The binder, a nanobody, covers a helical face of its target: a strip of greasy side chains fringed with acidic ones. The target is the small subunit of exodeoxyribonuclease 7 from a Clostridiales bacterium. Everything here is computed, not measured: each effect on binding is judged from a modelled complex.

Target sequence: MAEKRKKEPEKMTFEEASARLEEIVNTLETGAEPLDKMLALYEEGTALLRRANALLSDAEARVQKVTPEGETVPFEG
Starting binder sequence: QVQLVESGGGLVQAGDSLRLSCAASGRTSSIKWMAWFRQAPGKEREFVAAILLIFEEPYYADSVRGRFTISKDNAKNTVNLRMNSLKSEDTAIYYCAAPNRFSVDPHRLEWRIDYWGQGTQVTVSS

This is the structural model for those sequences.
């Protein structure tokens, strides 16, 4: 998994960004990689957090527009 | 396997500040998030704040944004919630919580919580 080529964060779906971010978090927690690799993973993780948060912010705007007073309406595909 | 202990609750007046702490012990290596939830009498438990531990990235409910600050203490597995400008509607039992699974969506943390603390009462009088 560490050798998988990363996709540009701006092109990732929420699920892709979340999955890659989980891999990065797990690797950073081990502390077993060389410093240069750990720094690169931290930078990639930061970019993925921005991507995931942007996607969440868009989803929150849609939910608020549909359920302004707390009603929940499933998103229709 | 993980125990969460809250501290710092109490009775304060509106406009006051209060600092809650949550200490985690046990097999904490699986904890990716630490979060605060609260439950007022007769209401459902609601999300307050969370922090993604390794990036120290904070997330807040809209009702507390700008007033509350969640942070990671360099002390092992301790997370603090500093609550400023308290209002009577902040009165609740505050629970420390830790999901065992990774998620970047803090609004979904409540359905994935694996570990809950016993809660600490915060009462804000007007």
């Amino acid at each position: 998994m560490a050798e998988k080529r990363k996709k540009e964060p701006e092109k990732m779906t929420f699920e892709e960004a979340s999955a890659r971010l989980e891999e990065i978090v797990n690797t950073l927690e081990t502390g077993a990689e060389p410093l240069d690799k750990m720094l690169a993973l931290y930078e990639e993780g930061t970019a993925l957090l921005r991507r995931a948060n942007a996607l969440l912010s868009d989803a929150e705007a849609r939910v608020q527009k549909v359920t302004p007073e707390g009603e929940t309406v499933p998103f229709e595909g | 396997q993980v125990q969460l202990v809250e501290s710092g609750g109490g009775l304060v007046q509106a406009g006051d500040s209060l600092r809650l702490s949550c200490a985690a012990s046990g097999r904490t290596s699986s904890i990716k998030w630490m979060a605060w939830f609260r439950q007022a009498p007769g209401k459902e438990r609601e999300f307050v704040a969370a922090i993604l531990l390794i990036f120290e990235e904070p997330y807040y409910a809209d009702s507390v944004r700008g007033r509350f600050t969640i942070s990671k203490d360099n002390a092992k597995n301790t997370v603090n919630l500093r609550m400023n400008s308290l209002k009577s509607e902040d009165t609740a039992i505050y629970y420390c919580a830790a999901p065992n699974r990774f998620s970047v969506d803090p609004h979904r943390l409540e359905w994935r919580i694996d570990y809950w603390g016993q809660g600490t009462q915060v009462t804000v009088s007007s």

Numbering runs sequentially along each chain, not by an antibody scheme. On the target, L21, V25, L28, L49 and L56 supply much of the grease, E15, E22, E29 and E60 the negative charge, and R50 a positive one. Each mutant is built on the incumbent, the best design so far, and its edits are kept only if it is predicted to bind better.

## Y59->F

Y59 lies in the binder's CDR2. The edit removes its hydroxyl and keeps the ring. The starting complex is not modelled surely enough to say what Y59 touches.

Y59->F probably impairs binding, so Y59 stays. The mutant's contacts are equally uncertain, and they offer no explanation.

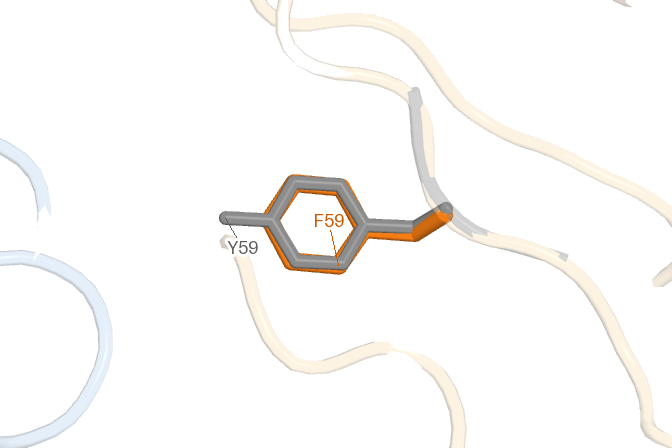
Y59->F with the old binder laid onto the new pose, old side chain gray and new one orange; no target residue (blue) is close enough to be drawn. These views use one predicted model apiece and draw its polar contacts as dashes; the text follows the consensus of the predictions, so the two can differ.

## L52->M with F55->G

Both edits fall in CDR2. One exchanges leucine for methionine, the other strips a phenylalanine to glycine. Neither old residue has an assignable contact.

Predicted binding call for the pair: weakened relative to the incumbent, which is retained. The new contacts are also unclear. Loss of the large hydrophobic F55 side chain may contribute, but the edits are not separated.

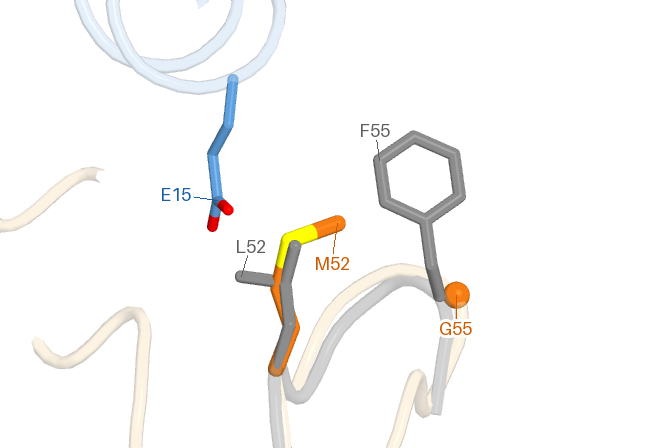
L52->M and F55->G, with the old binder laid onto the new pose and E15 of the target drawn.

## I54->T

I54, also in CDR2, gives way to threonine, which is smaller and more polar. Its partners in the incumbent cannot yet be named.

The T54 binder is likely on par with the incumbent, and the edit is not carried forward. No contact can be assigned to T54 either; the prediction suggests only that this modest rise in polarity is tolerated here.

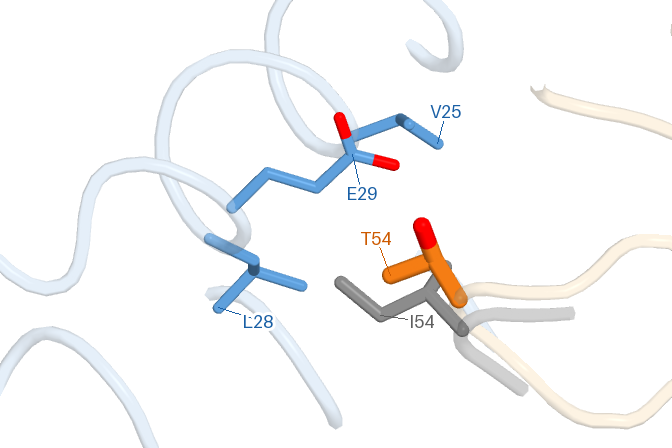
I54->T, with V25, L28 and E29 of the target drawn.

## L52->E

This mutant puts a negatively charged glutamate at CDR2 position 52. What L52 touches remains unresolved.

Swapped into the incumbent, the edit is predicted to impair binding, and L52 is kept. E52 has no dependable contacts to inspect. A charge where a hydrophobic side chain stood, on a binder facing an acidic target, is a plausible cause.

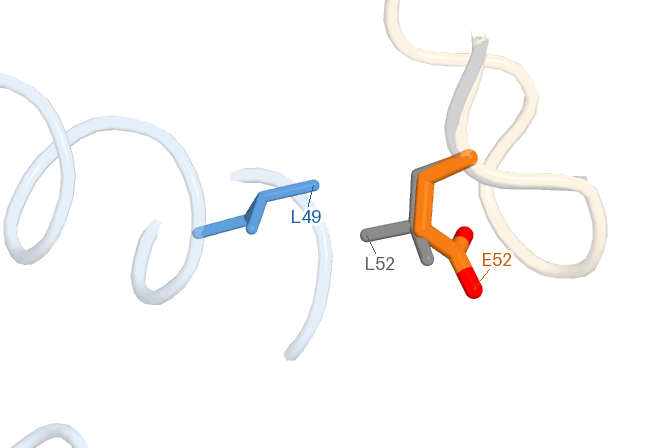
L52->E, with the old binder laid onto the new pose and L49 of the target drawn.

## H107->K

H107 sits in CDR3, the longest loop. Lysine brings a firm positive charge; the histidine's own contacts are unknown.

With K107, the binder may well bind the target just as before, and the incumbent stands. The model does not place K107 reliably, so the contacts cannot say why the added charge has no visible effect.

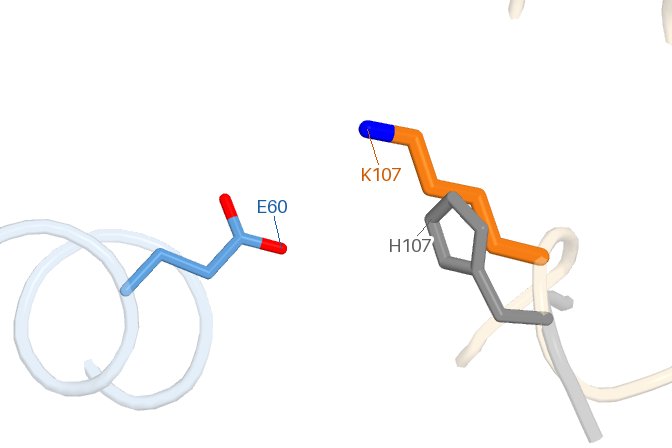
H107->K, with E60 of the target drawn.

## F102->K with V104->Q

Two hydrophobic CDR3 residues become polar together: F102 turns into lysine and V104 into glutamine. Neither has a contact that can be read.

The pair probably impairs binding and is dropped. The new side chains cannot be placed with confidence. Lost hydrophobicity is a reasonable suspect, though the blame cannot be divided between the positions.

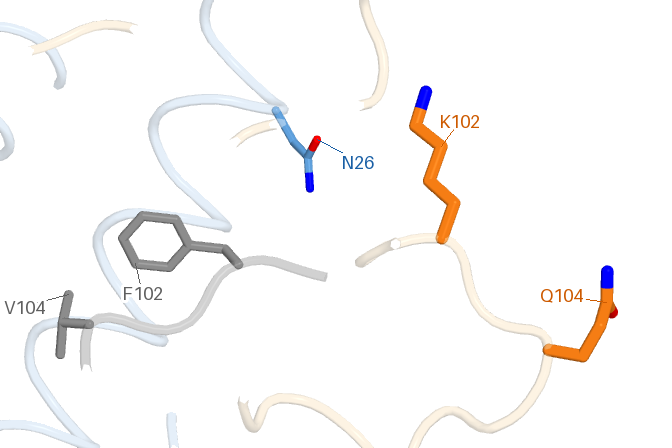
F102->K and V104->Q, with the old binder laid onto the new pose and N26 of the target drawn.

## F102->P

Here F102 changes alone, to proline. Its partners are still unidentified.

Predicted binding call: weakened relative to the incumbent, so F102 remains. P102 yields no trustworthy contacts. Proline lacks the aromatic ring, whose loss may be what costs binding.

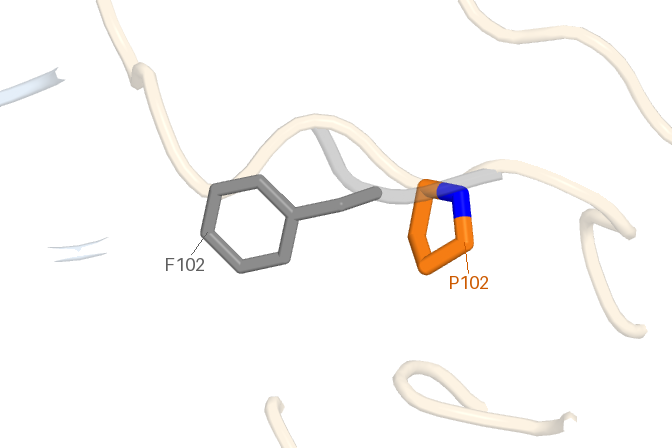
F102->P, with the old binder laid onto the new pose; no target residue is close enough to be drawn.

## S29->R

S29 belongs to CDR1. Arginine is much larger and positively charged; what the serine meets is not known.

The R29 binder is likely on par with the incumbent, which continues unchanged. R29's contacts are unresolved too, so nothing shows whether its charge finds a partner.

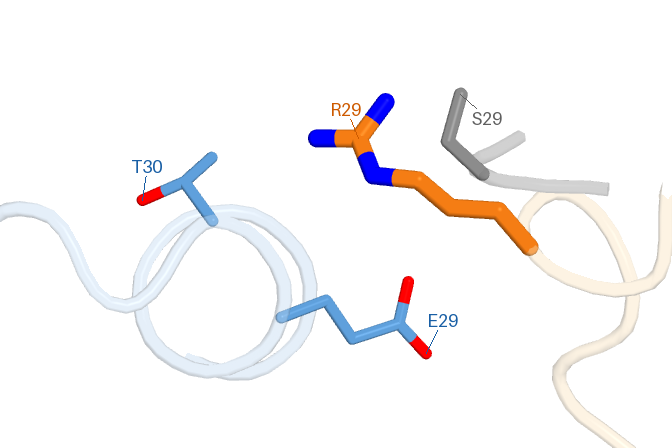
S29->R, with E29 and T30 of the target drawn.

## W33->M

W33, in CDR1, is exchanged for methionine, trading a broad aromatic side chain for a slimmer, flexible one. The tryptophan has no assignable contact.

Swapped into the incumbent, the edit is predicted to boost binding; M33 is carried forward. Yet M33 holds no consistent contact with the target, so any benefit may be indirect. The contacts do not explain it. From here the incumbent's interface can be read.

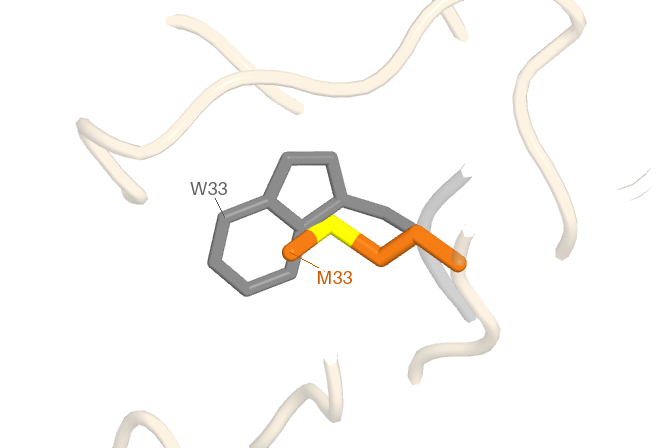
W33->M; no target residue is close enough to be drawn.

## I31->V with F102->M

In CDR1, I31 loses one carbon; its contact with the target's E29 is marginal. In CDR3, F102 becomes methionine. F102 rests against L21, E22 and V25 of the target.

With both edits, the binder may well bind the target far less avidly, and neither is kept. The mutant has no reliable pose. Losing the ring from the L21 and V25 patch is the likelier cause, though the edits came together.

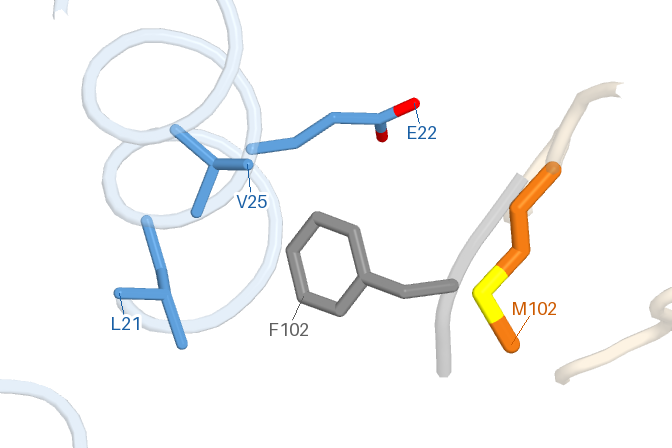
F102->M, with the variant laid onto the earlier design's pose and L21, E22 and V25 of the target drawn.

## I54->K with D105->Q

I54 lies against V25, L28 and E29 of the target, and lysine replaces it. In CDR3, D105 lies against L56 and becomes glutamine.

The pair probably impairs binding severely; the incumbent stays. The new contacts cannot be trusted. Lysine is a poor match for V25 and L28, whereas uncharged T54 was tolerated earlier, but D105->Q may share the blame.

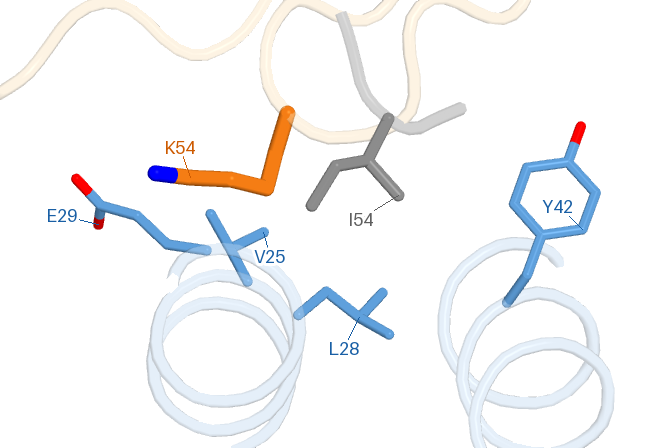
I54->K, with V25, L28, E29 and Y42 of the target drawn.

## K32->D with Y59->S

K32, in CDR1, contacts V25 and E29 and forms a salt bridge with E29. Aspartate reverses its charge. Y59, which only grazes L49 and N53, shrinks to serine.

Predicted binding call: greatly weakened relative to the incumbent, so both edits are discarded. No firm pose emerges. D32 would set like charges against E29, a likely part of the loss, but the share due to S59 is unknown.

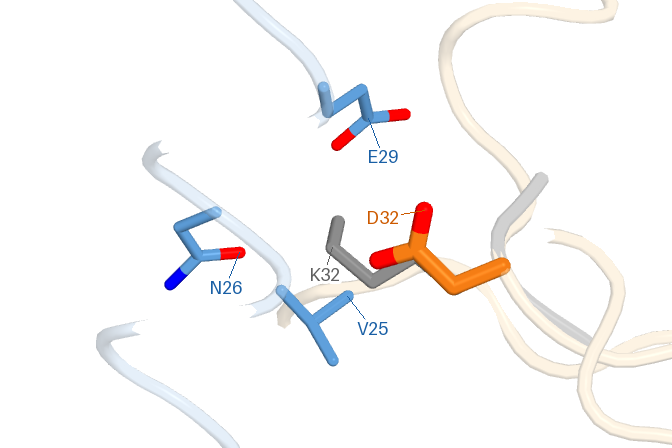
K32->D, with the variant laid onto the earlier design's pose and V25, N26 and E29 of the target drawn.

## S30->L with I31->V

These CDR1 neighbors both touch E29 only lightly. S30 becomes leucine, larger and hydrophobic, while I31 is trimmed to valine.

The double mutant is likely on par with the incumbent, which is retained. Neither L30 nor V31 keeps a lasting contact with the target. So little was touching at the outset that little may have been lost.

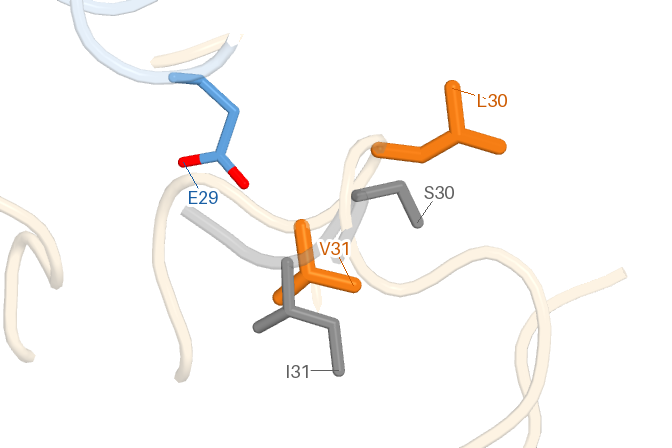
S30->L and I31->V, with E29 of the target drawn.

## D105->Y with H107->G

D105, which rests on L56, becomes the much bulkier tyrosine. H107, in slight contact with E60, is cut back to glycine.

Swapped into the incumbent, the two edits are predicted to impair binding badly, and they go no further. The resulting pose is too uncertain to interpret. The contacts do not say which edit does the harm.

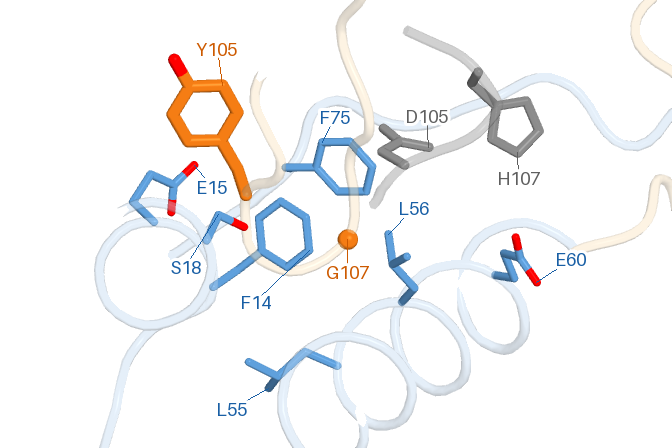
D105->Y and H107->G, with the variant laid onto the earlier design's pose and F14, E15, S18, L55, L56, E60 and F75 of the target drawn.

## S29->A with D114->N

S29 brushes E29 of the target and loses its hydroxyl in becoming alanine. D114, near the end of CDR3, has no stable target contact; asparagine removes its charge.

With this pair, the binder may well bind the target more avidly, and both edits join the incumbent. A29 still just brushes E29, and N114 still lacks a settled partner. The contacts therefore do not explain the gain or assign it to either edit.

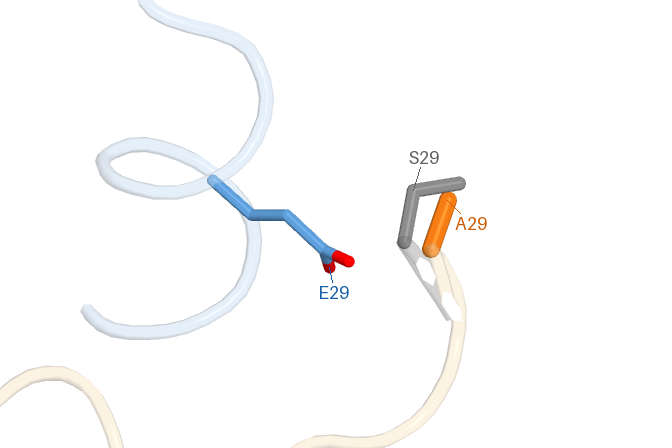
S29->A, with E29 of the target drawn.

## V104->G

V104 lies against F14 of the target. Glycine removes its side chain altogether.

V104->G probably impairs binding, so V104 stays. G104 makes a backbone hydrogen bond to S18, but the hydrophobic contact with F14 is gone, which likely matters more.

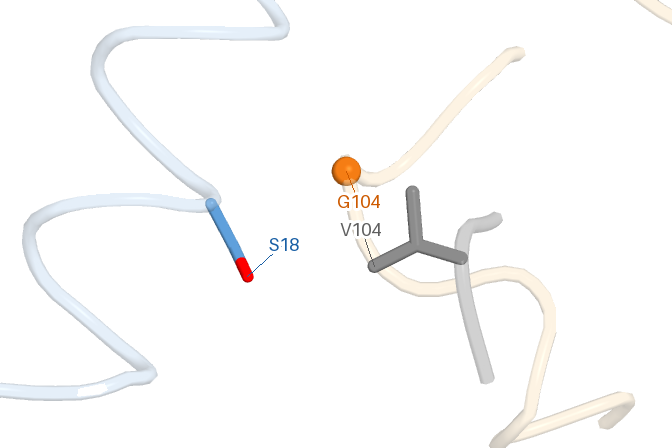
V104->G, with the old binder laid onto the new pose and S18 of the target drawn.

## K32->R

K32 still contacts V25 and E29 and holds its salt bridge with E29. Arginine is also positive, but larger.

Predicted binding call: greatly weakened relative to the incumbent, and K32 is retained. R32 has no dependable contacts. Since the charge is preserved, charge alone cannot account for the loss; arginine's different size and shape may.

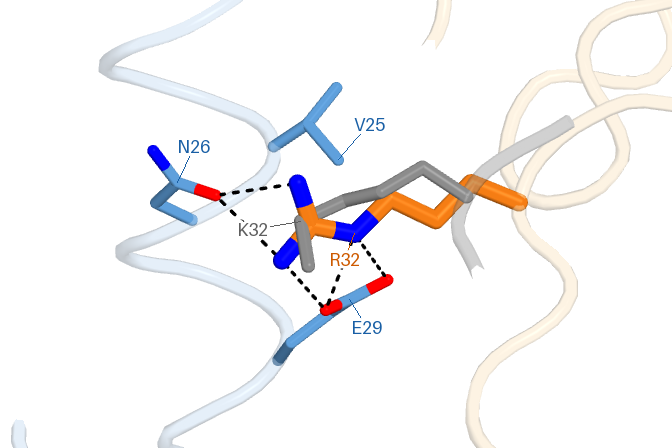
K32->R, with V25, N26 and E29 of the target drawn.

## Y59->S with D105->M

Y59 touches L49 and N53 lightly and is cut to serine. D105, now against F14 and L56, becomes methionine.

The double mutant is likely much looser than the incumbent, and neither edit is kept. The pose is again unreliable. The contacts do not settle the cause: M105 is hydrophobic, as are F14 and L56, yet it brings no rescue.

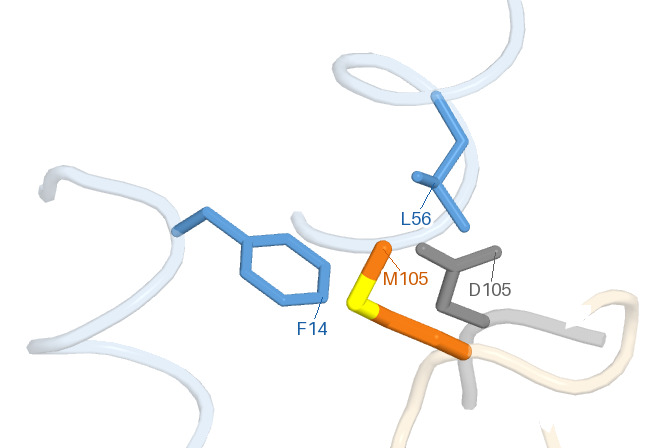
D105->M, with F14 and L56 of the target drawn.

## Y59->L

Leucine replaces Y59, whose contact with L49 and N53 is slight. The edit exchanges an aromatic ring and hydroxyl for a compact, branched hydrophobic side chain.

Swapped into the incumbent, Y59->L is predicted to boost binding strongly, and it is carried forward. L59 rests against L49, A52 and L56, a good hydrophobic match. The pose also shifts: L52 reaches L21, E56 gains a backbone hydrogen bond to Y42, and E57 meets R50, while K32 and F55 leave V25 and I54 leaves E29. The gain may thus not be local to L59.

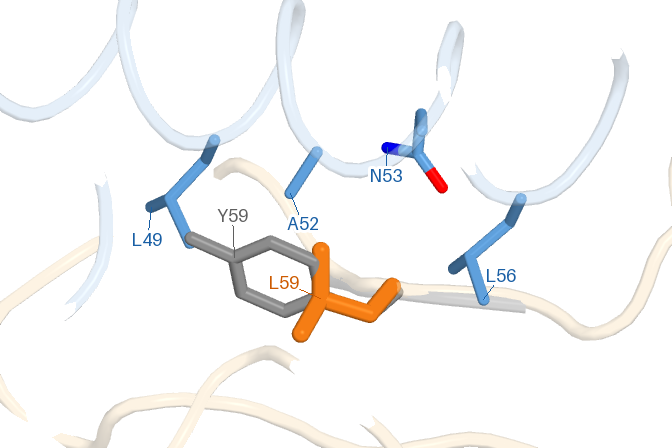
Y59->L, with the old binder laid onto the new pose and L49, A52, N53 and L56 of the target drawn.

## The best design and what this surface favors

The overall best carries S29->A, W33->M, Y59->L and D114->N. It is predicted to bind far better than the start, through an interface modelled with moderate confidence.

Final binder sequence: QVQLVESGGGLVQAGDSLRLSCAASGRTASIKMMAWFRQAPGKEREFVAAILLIFEEPLYADSVRGRFTISKDNAKNTVNLRMNSLKSEDTAIYYCAAPNRFSVDPHRLEWRINYWGQGTQVTVSS

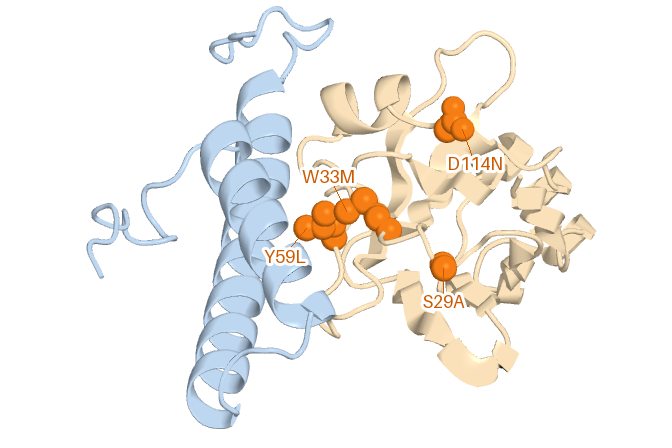
The whole final complex, target pale blue and binder pale orange, with the side chains that differ from the start as orange spheres.

The predictions favor a hydrophobic core from CDR2. L52, I54, F55 and L59 cover a patch that includes L21, L28, L49 and L56. Leucine is the best residue tried at 59; phenylalanine fared worse in the starting binder, so greasiness alone is not enough. Glutamate is disfavored at 52. Threonine was tolerated at 54 early on, while lysine there failed only alongside another edit.

In CDR3, position 102 favors phenylalanine, set against L21, E22 and V25: every replacement fared worse, though only proline was tried alone. Position 104 favors a side chain over glycine, and valine suits it. D105 is best left alone, with the caveat that each of its replacements came with a second edit.

Charge belongs at the rim. K32 pairs with E29, and even arginine is predicted to be a poor substitute. R101 with E22, R108 with E15, and E57 with R50 form further modelled salt bridges, none tested by an edit. Positions 29 and 107 each tolerated a new positive charge without gain, so more charge is not automatically better.